User: The target is the DNA gyrase inhibitor GyrI from Bacteroidales.

Target sequence: MKQGKVEFIPDTEVVYMRRIGQYGAENYALMAKMKSWAAERGILTEETVIYGIALDNPQNVAPEKCRYDICLHTPNIKNVETDNQVARRVIMSGKYVVFKIEHTAKAVADFWASFPADMARSEYKMDFSRPIMERYSIVMVKNGYCEMCVPIL

Starting minibinder: FSPEVKELIEEILHLKNKKEANELRKKVKEFLDKGIIDEELYKEFSKLVDYVEKLSEPANMGLLFGKI

A model of the two together, with the target as the first chain:
């Protein structure tokens, strides 16, 4: 696994859609719904950033109660009108180690397979009070990658 | 560390799930009971199992979103 890069991510205002239910393939439908919602409003641009955030652990929370957020940030987010499909939240600021990963099932699986050992050997200490975030932009996806933002202390 | 302690550390670092973590907790206790490690190392290895178990959780949460 490649070394990540440390980044301070500031408080980030987003609009988001939340799905409650067992994690899996239906989270892809939520991403598509957010992209469509944003495109209709002209805010799915090259400056747009989408985060995928799992808020619960199914080992500790019944699968049907697990929360997953698809979040969207764009310049002028404060001027975006919400409706009954989206709400506002803030992604809390903090220090992250950010890994650039090929946007393929194999590369994601390989990342997770090595992640515990690599993190345990590293100088970083994961902050379990904040979630891991998947980060996407139009340019990243076109170039075949995404990012995993791992919170650290 | 002895070769068997080094092997135990590698097993801990590569645990994949709660079942393996529980098996390793038993093995760490066995090493203490046999005198292979002392109480301080027992505590440290137990903490390492707890930490690596938590680090392994994202892979088990279904966060495979490679299909976006």
């Amino acid at each position: 696994m490649k070394q990540g890069k440390v980044e301070f991510i500031p408080d980030t205002e987003v609009v988001y859609m939340r799905r409650i239910g067992q994690y899996g393939a239906e989270n892809y439908a939520l991403m598509a719904k957010m992209k469509s919602w944003a495109a209709e409003r002209g805010i799915l641009t090259e400056e747009t950033v989408i985060y995928g955030i799992a808020l619960d652990n199914p080992q500790n929370v019944a699968p049907e109660k697990c929360r997953y957020d698809i979040c969207l940030h764009t310049p002028n987010i404060k001027n975006v009108e919400t409706d009954n499909q989206v709400a506002r939240r803030v992604i809390m600021s903090g220090k992250y180690v950010v890994f650039k990963i090929e946007h393929t099932a194999k590369a994601v699986a390989d990342f997770w397979a090595s992640f515990p050992a690599d993190m345990a050997r590293s100088e970083y200490k994961m902050d379990f009070s904040r979630p891991i975030m998947e980060r996407y932009s139009i340019v990243m996806v076109k170039n075949g990658y995404c990012e995993m933002c791992v919170p650290i202390l | 560390f002895s070769p068997e302690v080094k092997e135990l550390i590698e097993e801990i670092l590569h645990l994949k799930n709660k079942k393996e973590a529980n098996e390793l907790r038993k093995k760490v206790k066995e090493f203490l009971d046999k005198g292979i490690i002392d109480e301080e190392l027992y505590k440290e290895f137990s903490k390492l199992v707890d930490y690596v178990e938590k680090l392994s959780e994202p892979a088990n949460m279904g966060l495979l979103f490679g299909k976006i």

Expert: Every structure and outcome here is a prediction, and none rests on a binding measurement.

User: What happens when the first step changes the binder by L13->Y + L63->R + L64->K?

Expert: This is predicted to be very helpful, and the result becomes the parent sequence. Binder Y13 keeps leucine's contacts with target A117 and R121 and adds A120, plausibly because a ring covers more of that helix. In the binder's third helix, R63 grazes target W112 and A113, while K64 brushes target G24 instead of Y28. The whole pose also shifts, so no single change can take the credit.

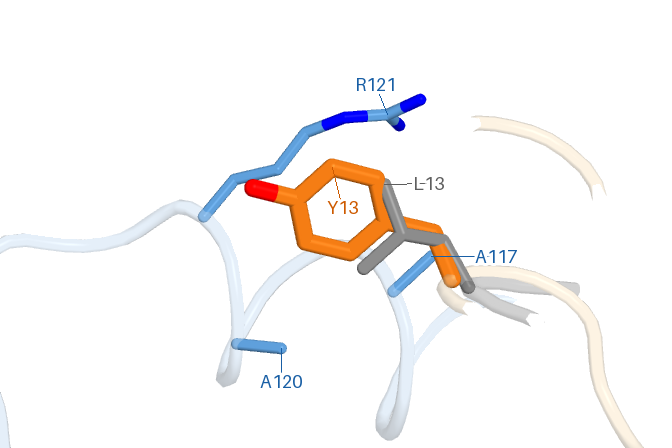
Binder L13->Y, with the old side chain gray, the new one orange, and target A117, A120 and R121 blue. In every panel, a dashed line is a polar contact in that particular model; the description keeps to bonds found in a majority of the models.

User: What about Y13->F + S56->A + K67->Q?

Expert: The combination is predicted to be very harmful, and the parent sequence stays. Binder Y13 loses its hydroxyl, as does S56 near target P116. The binder's tail loses the charge of K67, which lay against target H103, T104 and A105. The variant cannot be placed reliably, so contacts cannot identify the cause.

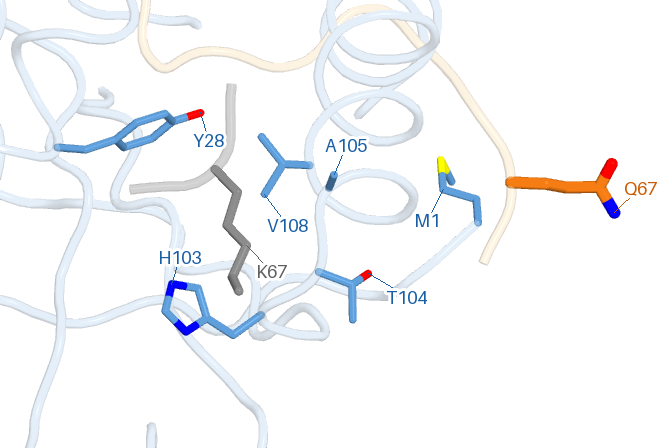
Binder K67->Q, overlaid on the parent's pose, near target H103, T104 and A105.

User: How does K54->A + M61->R + G66->T fare?

Expert: It is predicted to be very harmful and is dropped. Binder A54 still meets target F128, R61 adds target D56 to methionine's contacts, and T66 gains a hydrogen bond to target E134. However, binder E57 loses its hydrogen bond to target N57, and binder K67 leaves target T104 and A105. Replacing the flexible glycine may displace the tail, though that change is not isolated.

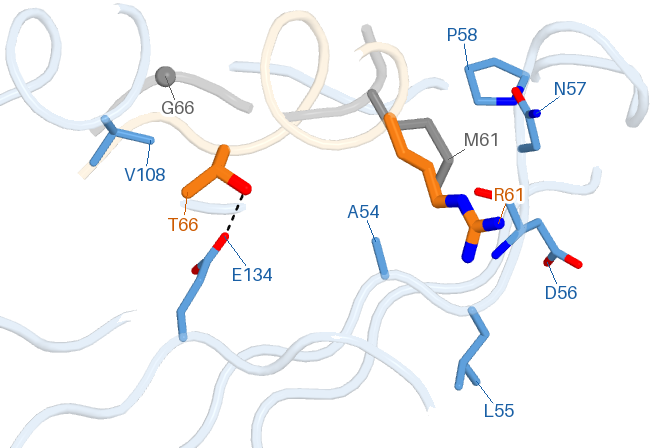
Binder M61->R + G66->T with target D56, N57, P58, V108 and E134.

User: And the binder's P58->Q alone?

Expert: This change is predicted to be helpful and joins the parent sequence. Proline touched target I132, whereas glutamine reaches both I132 and M126, and binder K64 settles against target Y23. The longer side chain may fill the space better, and removing a proline may also steady the third helix.

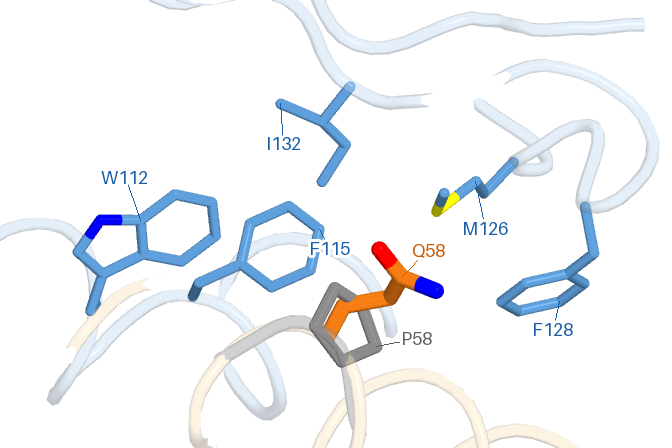
Binder P58->Q among target W112, M126, F128 and I132.

User: What does Y51->R do?

Expert: It is predicted to be harmless, with no gain, so Y51 stays. The binder's tyrosine rests on target A120, K125 and F128 and hydrogen-bonds to the backbone of M126. Arginine bonds to the backbone of target A120 instead, which, with new contacts elsewhere, may offset the lost ring.

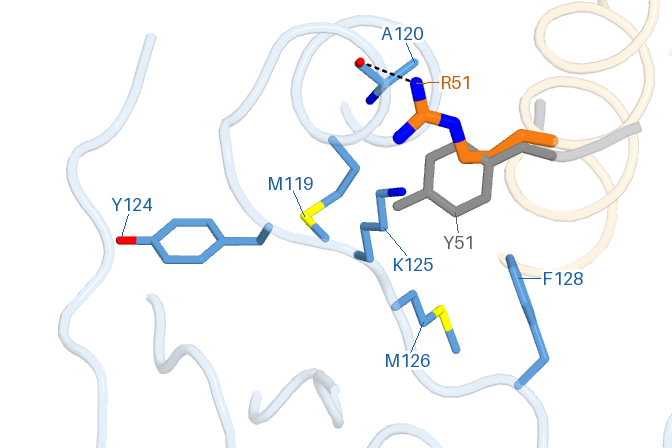
Binder Y51->R beside target A120, K125, M126 and F128.

User: Suppose the step is E10->Y + A59->E + F65->I?

Expert: That is predicted to be very harmful, and none of it is kept. Binder position 10 loses its salt bridge to target R121. Binder E59 brings a charge against target W112 and P116, and I65 holds target Y23 and A54 but releases N27 and Y68. Any of these could contribute.

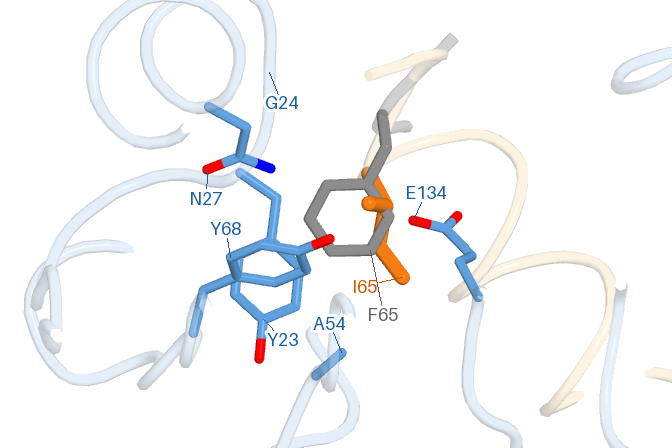
Binder F65->I with target Y23, N27, A54 and Y68.

User: What comes of G62->L?

Expert: The change is predicted to be harmless but no improvement, so it is left out. Glycine hardly reached target W112, while leucine lies against both W112 and I132. Meanwhile binder Q58 loses target I132 and binder E57 loses its hydrogen bond, so gains and losses may cancel.

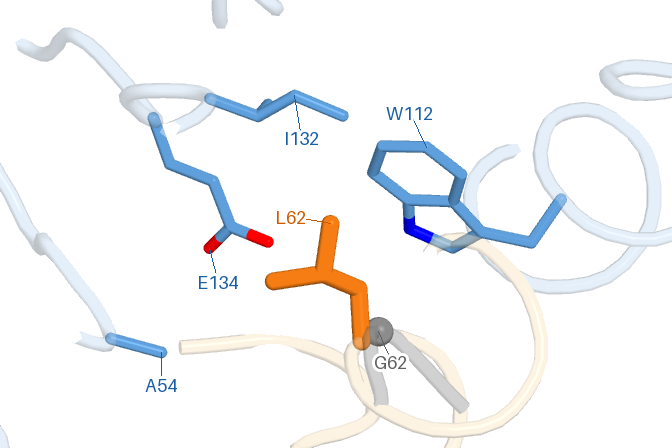
Binder G62->L near target W112 and I132.

User: How about H14->V + L55->Y + M61->L?

Expert: Together they are predicted to be very harmful and are discarded. No dependable pose emerges. In the parent sequence, binder H14 touches target A117, M61 touches target N57 and P58, and L55 nestles among target F115, P116, M119, A120, M126 and F128. Tyrosine may be too bulky for that hydrophobic pocket, although the other changes could matter too.

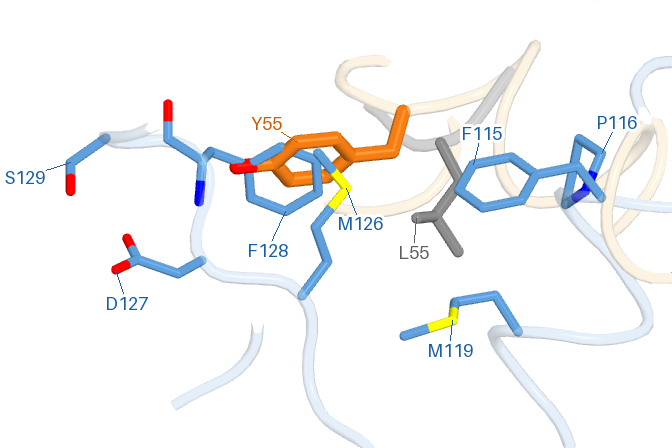
Binder L55->Y, overlaid on the parent's pose, among target F115, M119, M126 and F128.

User: And L55->F by itself?

Expert: This too is predicted to be very harmful, so leucine remains. The single change leaves the binder without a convincing placement. Phenylalanine is hydrophobic like leucine, which suggests that the pocket selects for size and shape and has trouble with either rigid ring.

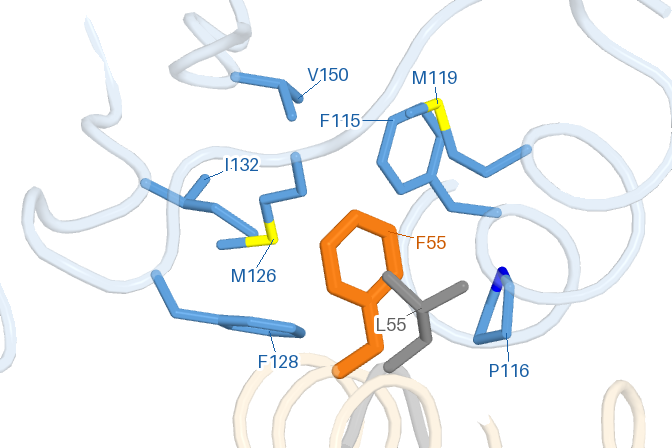
Binder L55->F with target F115, P116, M119, M126 and F128.

User: What follows from Y13->F + E57->D + R63->Y?

Expert: The set is predicted to be harmful and is not adopted. Binder F13 keeps tyrosine's contacts. The shorter D57 loses the hydrogen bond to target N57, and Y63 loses the one arginine makes to the backbone of target W112. Binder F65 also slips off target Y23 and N27. These losses seem likelier causes than the missing hydroxyl.

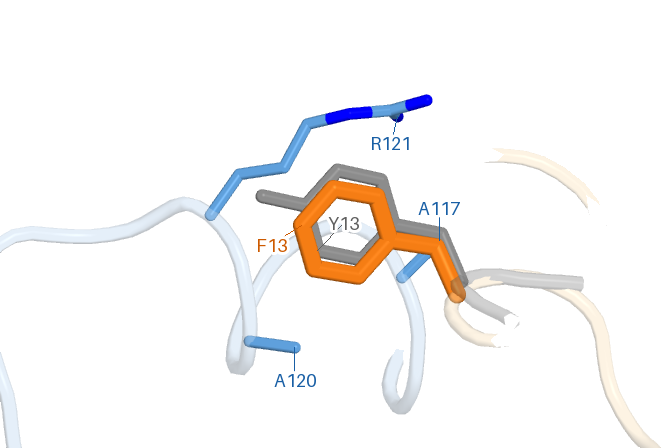
Binder Y13->F beside target A117, A120 and R121.

User: What about H14->N + F65->R + K67->Y?

Expert: These are predicted to be harmless overall, about level with the parent sequence, which stays. Binder N14 only skims target A117. R65 trades the ring's contacts with target Y23 and A54 for a salt bridge to target E134, and Y67 stays along target H103, T104 and A105. The new charge pair may compensate for lost packing.

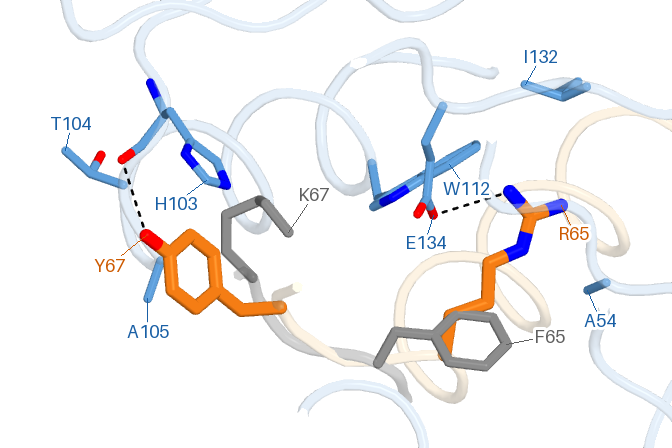
Binder F65->R + K67->Y with target H103, T104, A105 and E134.

User: How does E57->F + K64->I + F65->P turn out?

Expert: It is predicted to be harmful and is set aside. Binder F57 spreads over target N57, Q59 and N60, and I64 adds target P58. Yet P65 scarcely reaches the site the ring filled, and binder K67 comes away from target H103, T104 and A105. Proline may distort the end of the helix and redirect the tail.

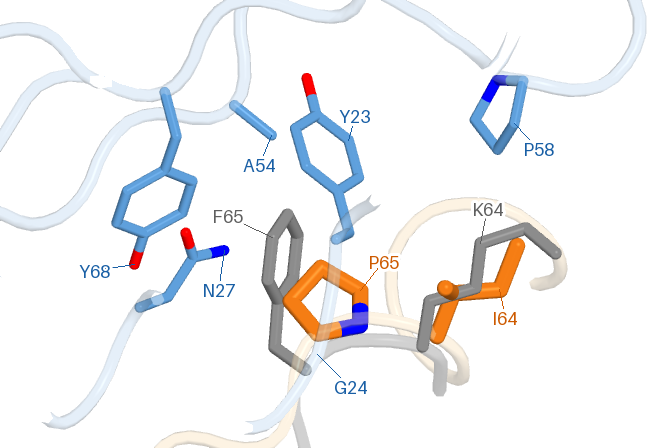
Binder K64->I + F65->P near target Y23, G24, P58 and Y68.

User: And H14->N + E57->I + F65->A?

Expert: This step is predicted to be harmless, without an advantage that would carry it forward. Binder N14 loosens from target A117, and I57 touches target N57 without glutamate's hydrogen bond. A65 still meets target Y68, and its backbone bonds to target N27. The ring at binder position 65 appears dispensable here.

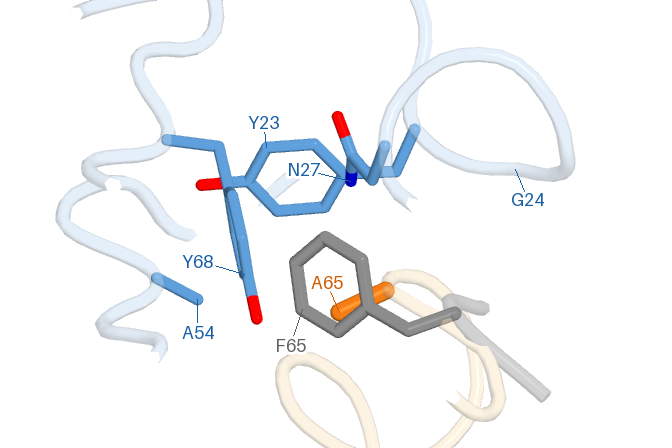
Binder F65->A with target Y23, N27, A54 and Y68.

User: What does A59->E do alone?

Expert: It is predicted to be very harmful, so alanine is retained. Glutamate meets the same target residues, W112 and P116, while binder E57 loses target N57 and Q59. A larger, charged group probably fits this nonpolar spot poorly. This change could be enough to explain the earlier combination containing it.

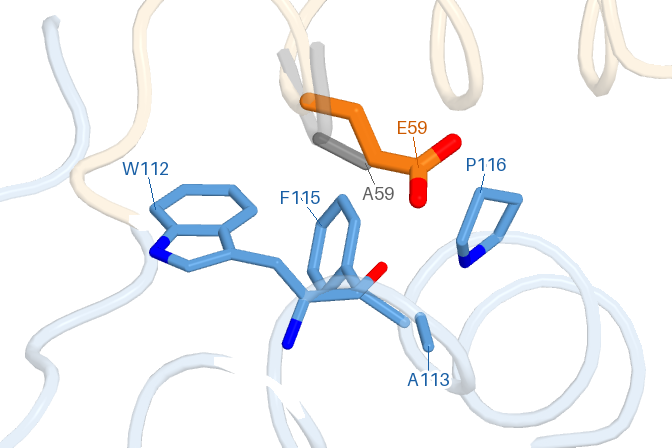
Binder A59->E beside target W112, A113, F115 and P116.

User: What is the effect of K64->S?

Expert: Serine is predicted to be harmless and essentially neutral, so the parent sequence stands. Lysine leaned on target Y23, whereas serine just brushes Y23 and G24, suggesting that this contact contributes little.

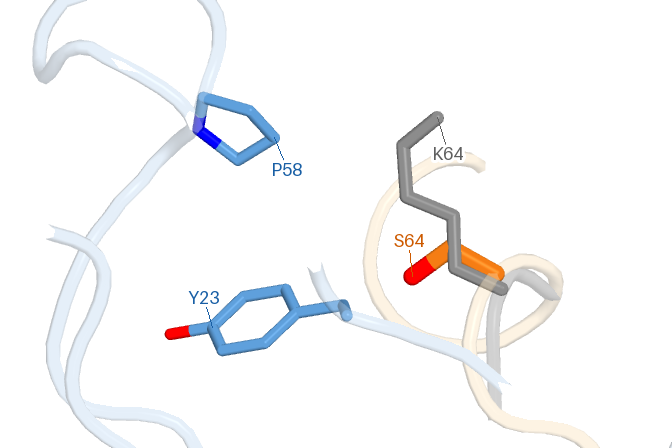
Binder K64->S near target Y23 and P58.

User: And F65->L?

Expert: Leucine is predicted to be harmless but no better, and F65 stays. It keeps target Y23 and Y68 while giving up N27 and A54. A smaller hydrophobic group seems sufficient beside those tyrosines.

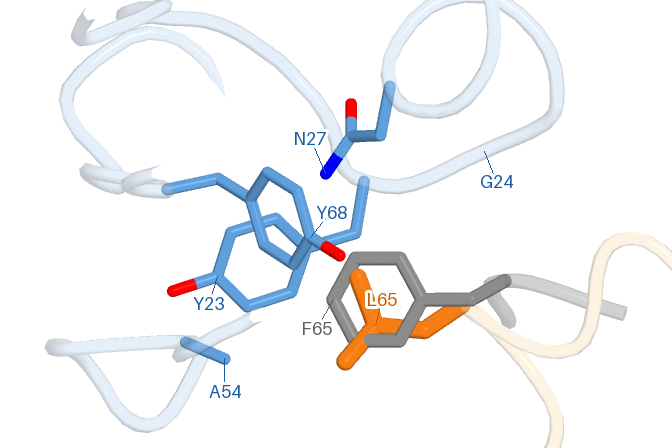
Binder F65->L among target Y23, N27, A54 and Y68.

User: What happens with Y13->L + S56->H + E57->P?

Expert: The trio is predicted to be very harmful and is rejected. Binder L13 loses target A117, H56 presses against target P116, and P57 gives up the hydrogen bond to target N57. A proline inside the third helix may disturb it, but the changes cannot be separated.

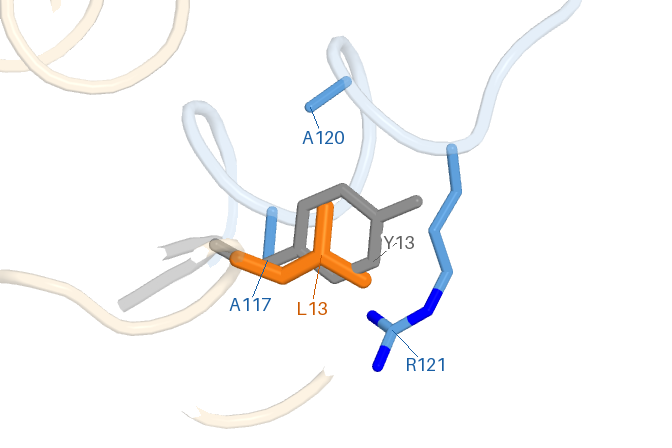
Binder Y13->L beside target A117, A120 and R121.

User: Which design comes out best overall?

Expert: The one carrying L13->Y + P58->Q + L63->R + L64->K, which is predicted to be far better than the start and has a confidently modelled interface.

Its sequence is: FSPEVKELIEEIYHLKNKKEANELRKKVKEFLDKGIIDEELYKEFSKLVDYVEKLSEQANMGRKFGKI

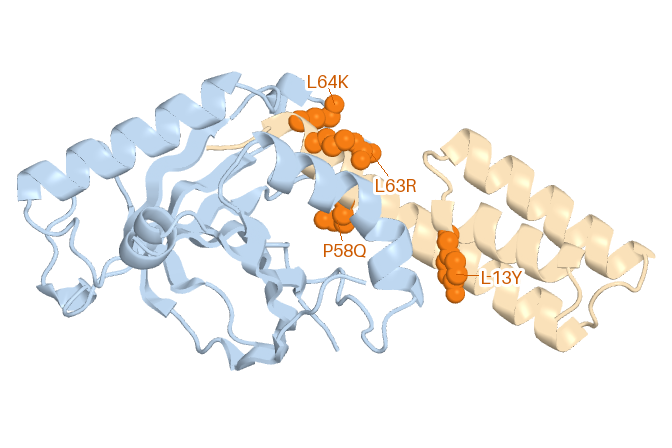
The final complex, with the target pale blue, the binder pale orange and side chains that differ from the start as orange spheres.

User: What does this target want from a binder?

Expert: The predictions favor a closely fitted nonpolar center on the binder's third helix. That means leucine at 55, in the pocket around target F115, M119, M126 and F128, and a small alanine at 59, against target W112 and P116. At binder position 58, glutamine is favored over proline.

Around that center, the best design places binder Y13 on target A117, A120 and R121, pairs E10 with target R121, and hydrogen-bonds R63 to the backbone of target W112. Its K67 lies along target H103, T104 and A105. Support for these comes only from combined changes. Binder positions 51, 62, 64 and 65 are more forgiving, each accepting a single substitution with little predicted effect.

The predictions argue most clearly against an aromatic ring at binder position 55 and glutamate at 59, and more tentatively against introducing proline at 57 or 65. Extra contacts alone are no assurance of a better design.